# Interface mutations in a minibinder against a Bet v I/Major latex protein

The target is a Bet v I/Major latex protein domain-containing protein from the legume tribe Phaseoleae, and the sequence studied may represent a single domain of it.

Target sequence: MIISLSGKISTELPVHATAEKWFHIMTKKLHHIQHVAGKIHGAKLHQGDDWHVNDSVKHWTYTLDGKTVTCLETIESVDEEKKRIAFKLFGEAIDDKYKVFNITFEAIEKDGGSAAVKWSIEYEKVSEEVHAPYGYLELYDHVTRDVDVHLLEGEKVSANKN

Starting sequence of the 88-residue minibinder: MTELEEVKAEVESLPNYKRKFEDGHVIQEFEYYGDKVEQIFFGGRATINIYTSEGELTATIVIDLGNASVDELEVEAMKKLRHFFSDR

Predicted complex (target, then binder):
Amino acid sequence: MIISLSGKISTELPVHATAEKWFHIMTKKLHHIQHVAGKIHGAKLHQGDDWHVNDSVKHWTYTLDGKTVTCLETIESVDEEKKRIAFKLFGEAIDDKYKVFNITFEAIEKDGGSAAVKWSIEYEKVSEEVHAPYGYLELYDHVTRDVDVHLLEGEKVSANKN
Amino acid sequence: MTELEEVKAEVESLPNYKRKFEDGHVIQEFEYYGDKVEQIFFGGRATINIYTSEGELTATIVIDLGNASVDELEVEAMKKLRHFFSDR
Repeated sequence: MIISLSGKISTELPVHATAEKWFHIMTKKLHHIQHVAGKIHGAKLHQGDDWHVNDSVKHWTYTLDGKTVTCLETIESVDEEKKRIAFKLFGEAIDDKYKVFNITFEAIEKDGGSAAVKWSIEYEKVSEEVHAPYGYLELYDHVTRDVDVHLLEGEKVSANKN
Repeated sequence: MTELEEVKAEVESLPNYKRKFEDGHVIQEFEYYGDKVEQIFFGGRATINIYTSEGELTATIVIDLGNASVDELEVEAMKKLRHFFSDR
């Protein structure tokens, strides 16, 4: 049996900020991630004038496997009840390796008041020589940890202000 | 040496390595770079749970390759795990 060119990989990461705060930054403050996450070097609107609608195209610059690369991104759907966002990635770093590269982000409330975030990648390789996109799961791990610290620092600053 | 043989040799040499079979699942446990790792293979899926030395879960990684054998999943899981720790 030959392994398919299609696959799905994911990572679920415990976080300290609430699922609601995580979902909020991802749906209302997506442009802030470039200022918080060390692996993200830039983000610009490529097309459109609103970061958080499915018609806009975002241009991202980031470190992947030790190299600075770029891609384009669109939001495909937002499910507020499930705190889930679907993205499509394409362009420079993607197109010569993957025919399909779909990302799902989900903010998950856990029992006992803890939270987690889950990043899923559904992909189809252009050929068997292409590796699974494990580097993107590492990127999302790093981004998640940086953003989580930022969200907690914002809570501390707000709590201390009078 | 085949890629599978290299992966098995690496995993079997890791501290606290265990391999067991429960309800159709192949389960491997070991330490890797000071973390505790549990790998679970069933069907075409690998699940990798990573814990601190104190037992706190820090990541769950899933590789879903539909029709992959356990041997193929062991290779892919180890590729992911090497990548995870090489970028730390």

The binding site combines a β-strand near the target's N-terminus, from Ser6 to Pro14, with a helical surface bearing Tyr134, Leu137, Glu138, Asp141, His142 and Arg145. In the starting design, Thr60, Val62 and Asp64 in the binder's fifth strand pair through their backbones with target Glu12, Ser10 and Lys8, while the binder's second helix lies against the helical surface.

All structures, and the effect of every mutation, come from computation rather than measurement. Each mutant is built from and compared with the baseline, the best design up to that point.

## F84Q

Replacing Phe84 in the binder's second helix with glutamine is expected to enhance affinity greatly. The phenylalanine rests against target Glu138, whereas the glutamine forms a hydrogen bond with target Asp141. A polar amide probably suits this acidic patch better than an aromatic ring does.

Nearby, binder Ser86 gains a hydrogen bond to Glu138, which loses its salt bridge with binder Lys80 and its packing with binder His83. Binder Arg88 also ceases to lie near the like charge of target Arg145. This mutant becomes the baseline.

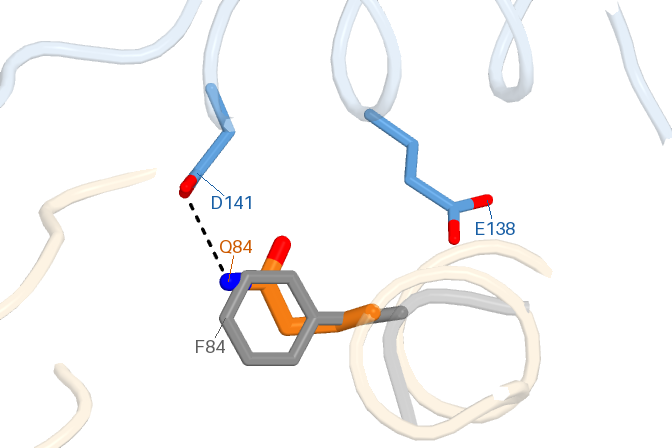
F84Q beside target Glu138 and Asp141, with the old side chain in gray, the new one in orange and target residues in blue. Each close-up shows one of several predicted models, with close polar atoms joined by dashes; some don't hold up in repeat predictions, and the text doesn't count them.

## D64K

Computed binding falls sharply with D64K, in the binder's fifth strand. Asp64 pairs with the backbone of target Lys8 and also packs against that residue, but the mutant cannot be placed reliably on the target. Repulsion between the two lysines is a plausible cause, and the aspartate is retained.

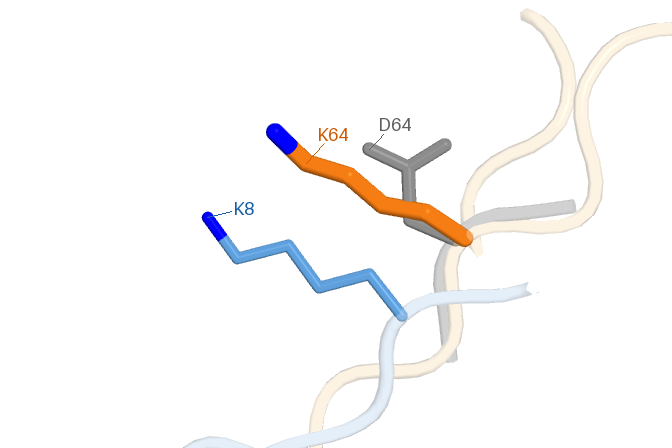
D64K laid onto the earlier design's pose, next to target Lys8.

## I63R

An arginine at the adjacent strand position, I63R, is expected to reduce affinity severely. Binder Ile63 touches both Ile9 and Tyr134 of the target, linking the two halves of the site. No dependable binding mode emerges with arginine, presumably because a long, charged side chain is poorly accommodated between these largely nonpolar partners.

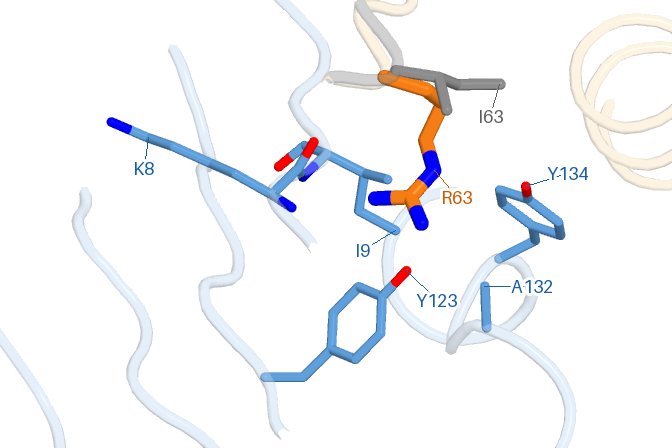
I63R superimposed on the earlier design's pose, among target Lys8, Ile9, Tyr123, Ala132 and Tyr134.

## I61R/I63F

The double mutation I61R/I63F brings a large drop in computed binding. In the baseline, binder Ile61 lies against target Thr11 and binder Ile63 against target Ile9 and Tyr134. With both strand residues replaced, the binder's placement becomes uncertain. A buried charge at position 61 or an oversized ring at position 63 could be responsible, but their effects cannot be separated here.

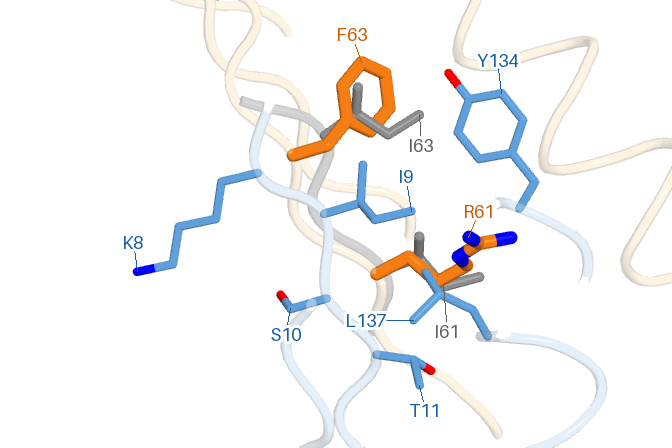
I61R/I63F laid onto the earlier design's pose, with target Lys8, Ile9, Ser10, Thr11, Tyr134 and Leu137.

## T60E/S86K

Together, T60E in the binder's fifth strand and S86K in its C-terminal loop are expected to reduce affinity substantially. Glu60 keeps the threonine's backbone pairing with target Glu12 and adds a backbone hydrogen bond to target Thr11, but it also brings a negative charge close to Glu12. At position 86, the serine's hydrogen bond to target Glu138 gives way to salt bridges with target Asp65 and Glu138, and binder His83 gains a hydrogen bond to Glu138.

Repulsion across the paired strands may outweigh these additions, although neither mutation is examined alone. Neither is carried forward.

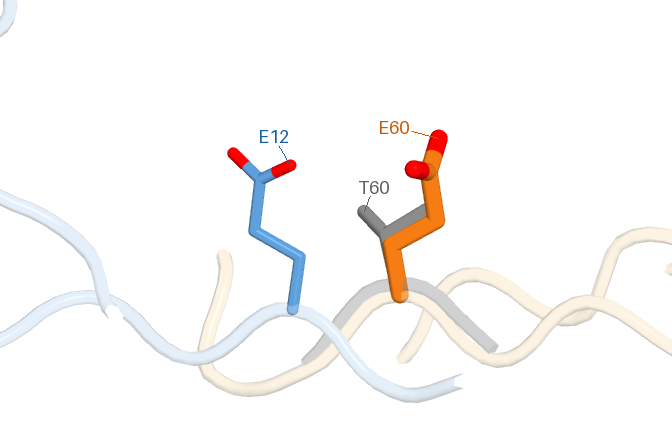
The T60E mutation beside target Glu12.

## E72A

Computed binding is essentially unchanged by E72A, in the binder's second helix. Glutamate and alanine both make contact with target Met1, which suggests that the carboxylate contributes little at this edge of the interface. The baseline keeps Glu72.

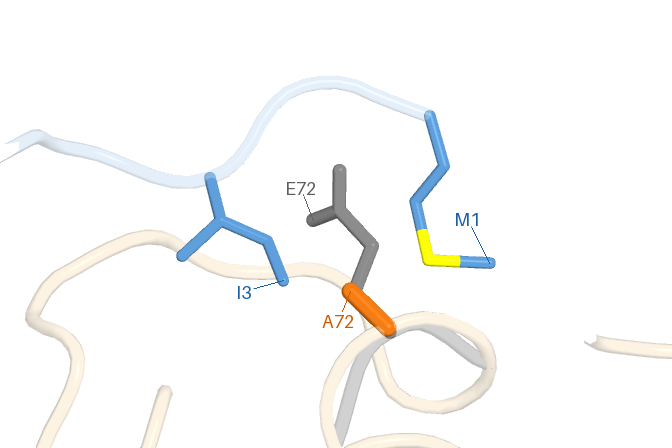
E72A with target Met1 and Ile3.

## V62T

The strand mutation V62T leaves predicted affinity about where it was. Threonine preserves the valine's backbone pairing with target Ser10 and adds another hydrogen bond to that residue. The two side chains share a β-branched shape, and the extra bond may only repay the cost of drawing a hydroxyl out of water. Binder Val62 stays.

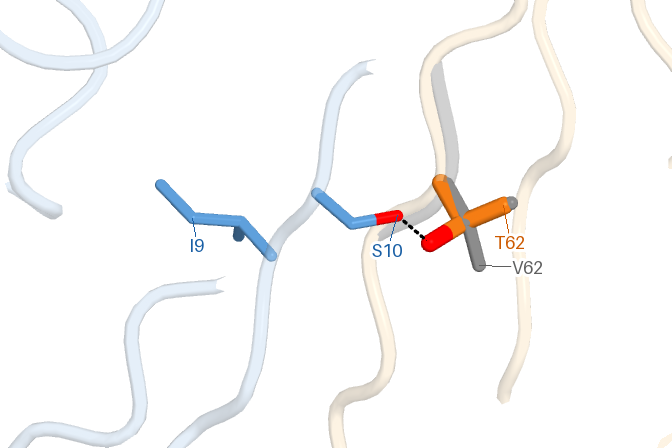
V62T alongside target Ile9 and Ser10.

## T58L/K79R

Computed binding goes up with T58L/K79R. In the binder's fifth strand, Leu58 keeps the backbone hydrogen bond that threonine makes to target Arg145. In its second helix, Arg79 lies against both His131 and Tyr134 of the target, where lysine reaches only Tyr134. Binder Leu57 now meets target Pro14, and binder Lys80 recovers its salt bridge with target Glu138. Binder Gln84 trades its bond to target Asp141 for a backbone hydrogen bond with Glu138, while binder Ser86 loses its own bond to Glu138.

The broad guanidinium group and the added packing at the start of the strand could each help, so the gain is credited to the pair. Both mutations join F84Q in the baseline.

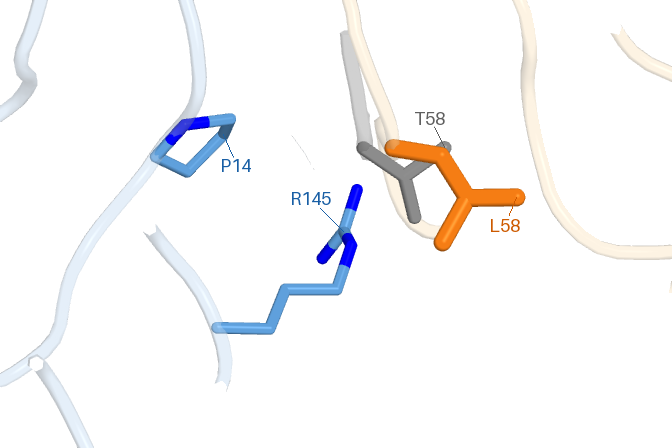
The T58L mutation near target Pro14 and Arg145.

## E76W

Introducing tryptophan into the binder's second helix, as E76W, is expected to reduce affinity markedly. Glu76 both rests on target Tyr134 and hydrogen-bonds to it. Tryptophan touches Tyr134 and target Glu138, but the hydrogen bond disappears and the binder sits differently on the target. The bulky indole apparently cannot replace a well-placed acceptor without disturbing the wider interface.

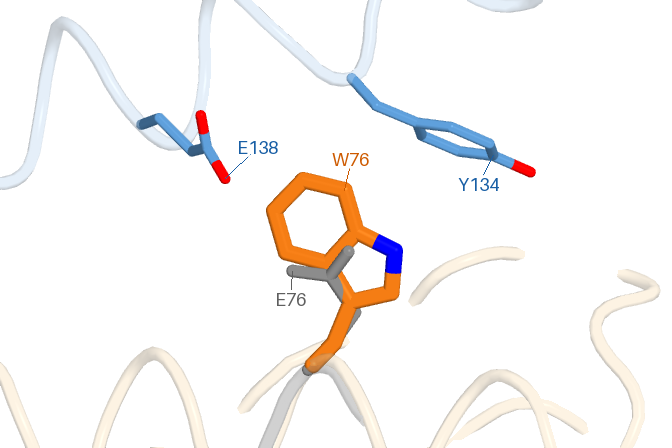
E76W with target Tyr134 and Glu138, the old binder laid onto the new pose.

## I63A

Shortening binder Ile63 to alanine sends computed binding steeply down. The mutant has no well-defined position on the target, probably because a methyl group cannot fill the space that isoleucine occupies between target Ile9 and Tyr134. Taken with I63R, this suggests that the position needs both nonpolar character and sufficient volume.

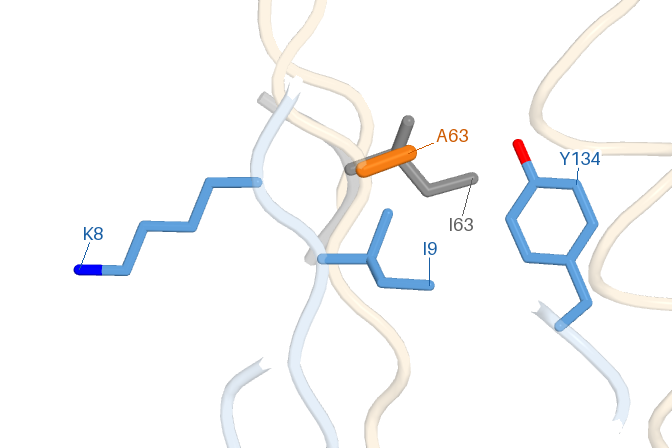
I63A placed on the earlier design's pose, with target Lys8, Ile9 and Tyr134.

## L65Y

L65Y, in the loop after the binder's fifth strand, is expected to reduce affinity. Leucine only grazes target Ser6, Gly7 and Tyr123, whereas tyrosine packs against the first two and forms hydrogen bonds with target Tyr123 and Lys125. Elsewhere, target Glu138 loses its salt bridge with binder Lys80 and its backbone hydrogen bond with binder Gln84. The richer local contacts do not explain the decline, though fitting the larger ring may shift the binder. Leucine is retained.

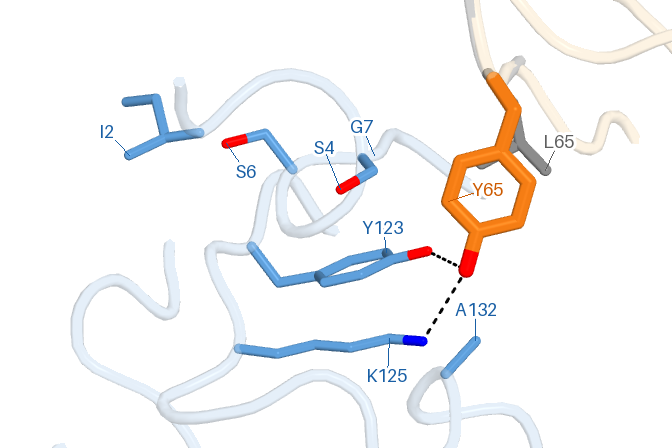
L65Y among target residues including Ser6, Gly7, Tyr123 and Lys125.

## V62I

No appreciable change in computed binding follows V62I. Like valine and threonine, isoleucine maintains the backbone pairing with target Ser10. It too is β-branched and well suited to a strand, and its extra carbon finds no new contact. The baseline is unaltered.

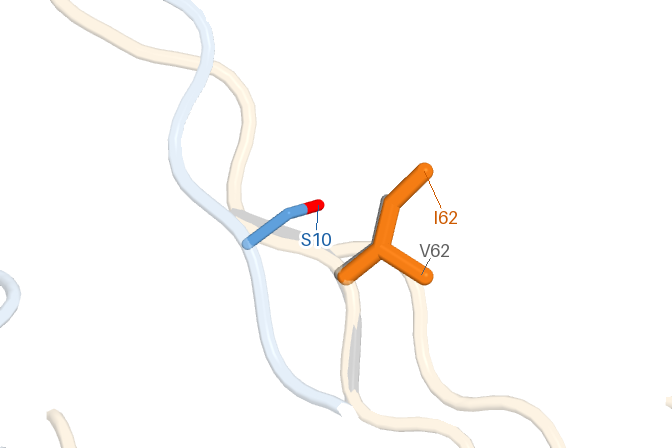
V62I opposite target Ser10.

## H83V

Predicted affinity holds steady with H83V, late in the binder's second helix. Valine lies against target Tyr134 and Glu138 as histidine does, so the imidazole seems dispensable. Binder Gln84 switches from Glu138 back to target Asp141, binder Lys80 loses its salt bridge, and binder Asp87 approaches the like charge of Glu138. These rearrangements have no evident net effect, and His83 remains.

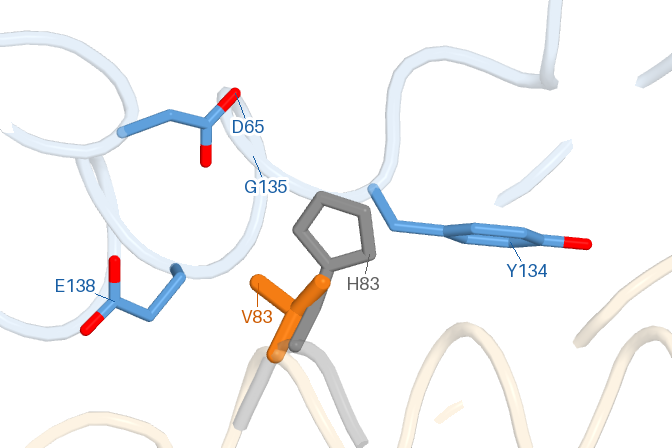
H83V with target Asp65, Tyr134, Gly135 and Glu138.

## E72F

Computed binding goes down heavily when binder Glu72 becomes phenylalanine. In the current baseline the glutamate touches target Ile3, but the ring finds no consistent partner on the target. Binder Arg79 also loses contact with target His131, and the salt bridge from binder Lys80 to target Glu138 is absent. Since alanine is tolerated here in an earlier baseline, the added aromatic bulk is a likelier cause than the missing charge. The contacts alone do not account for the size of the loss.

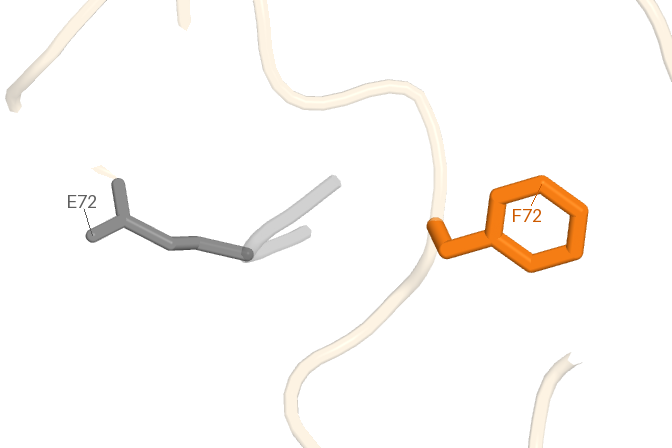
E72F with the old binder laid onto the new pose and no target residue near enough to be drawn.

## T60H

The strand mutation T60H is expected to have little effect on affinity. Histidine keeps the backbone pairing with target Glu12 and adds packing against it, while binder Ile61 gains contact with target Thr11. Binder Lys80, Gln84 and Asp87 change partners as they do in H83V. Position 60 thus appears to have room for a larger, mostly neutral residue, which is consistent with a charge penalty in T60E/S86K but does not prove one. Threonine is kept.

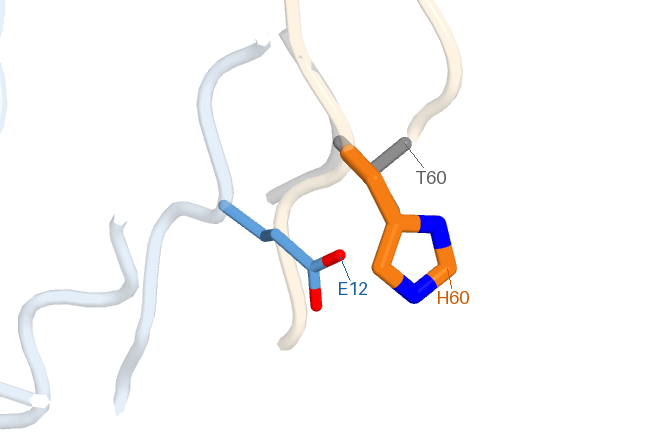
T60H next to target Glu12.

## V62F

A large loss of predicted affinity accompanies V62F. Whereas binder Val62 pairs with target Ser10, the phenylalanine mutant yields no trustworthy arrangement of the complex. Valine, threonine and isoleucine all perform alike here, so the position seems to favor a compact, β-branched residue. An aromatic ring may crowd the target and keep the strands from pairing.

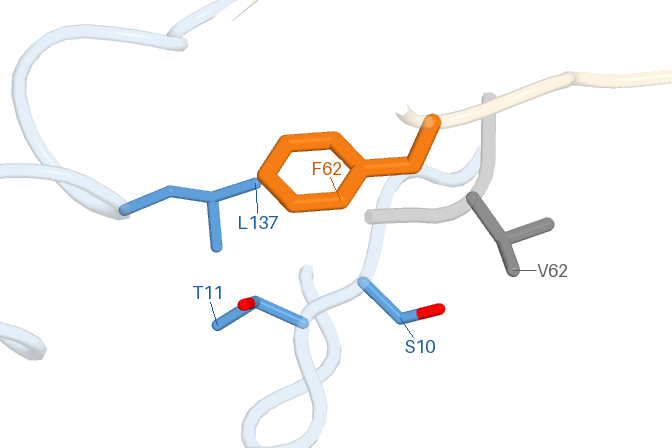
V62F with target Ser10, Thr11 and Leu137.

## K80A

Trimming Lys80 in the binder's second helix to alanine is expected to enhance affinity. The lysine lies against target Tyr134 and Leu137 and forms a salt bridge with target Glu138, while alanine keeps only the Tyr134 contact. Binder Arg79, however, gains a hydrogen bond to target His131, and binder Gln84 exchanges its backbone bond with Glu138 for a hydrogen bond to target Asp141. Binder Asp87 moves near Glu138 despite their shared charge.

The salt bridge also disappears without net cost in H83V and T60H, so it is probably worth little. A small residue with a strong helical preference may let the helix settle more comfortably against the target. K80A is carried forward.

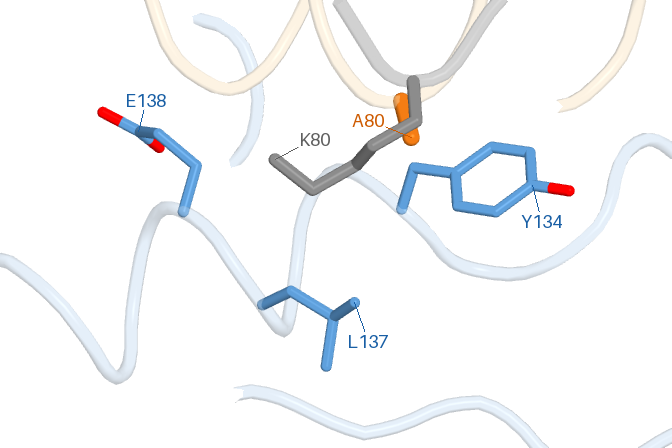
K80A facing target Tyr134, Leu137 and Glu138.

## The T58L/K79R/K80A/F84Q design

The best design overall carries T58L/K79R/K80A/F84Q, and its computed binding is far stronger than that of the starting design. Its interface is predicted with confidence.

Final sequence: MTELEEVKAEVESLPNYKRKFEDGHVIQEFEYYGDKVEQIFFGGRATINIYTSEGELLATIVIDLGNASVDELEVEAMRALRHQFSDR

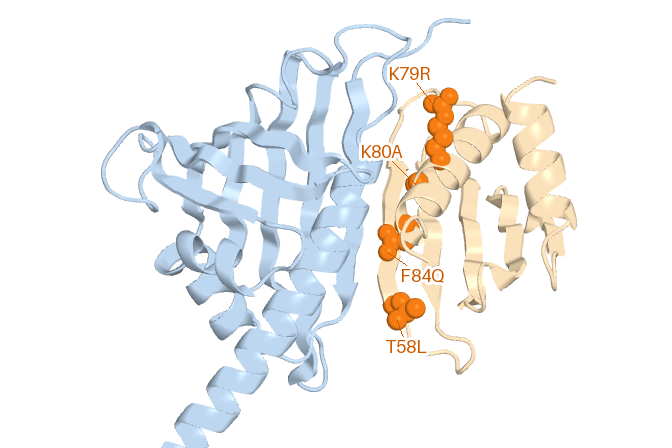
The whole final complex, with the target in pale blue, the binder in pale orange and the side chains that differ from the start as orange spheres.

The predictions favor a binder that pairs a strand with target Lys8, Ser10 and Glu12 and anchors it with an isoleucine at position 63, between target Ile9 and Tyr134. Along that binder strand, they favor threonine or histidine at position 60, a β-branched residue at 62 and aspartate rather than lysine at 64. Leu58 is supported only in combination with Arg79.

On the binder's helix, the preferred arrangement surrounds target Tyr134 with a hydrogen-bonding glutamate at position 76, a small alanine at 80 and either histidine or valine at 83, while Arg79 also reaches target His131. At position 84, a polar glutamine suits the target's acidic Glu138 and Asp141 much better than phenylalanine does.

The predictions argue against large aromatic residues at binder positions 62, 65, 72 and 76, against a charged or very small residue at 63, and probably against like charges facing each other across the paired strands. Additional hydrogen bonds or salt bridges do not by themselves raise expected affinity, which appears to depend more on side chains that let the strand and helix fit the target together.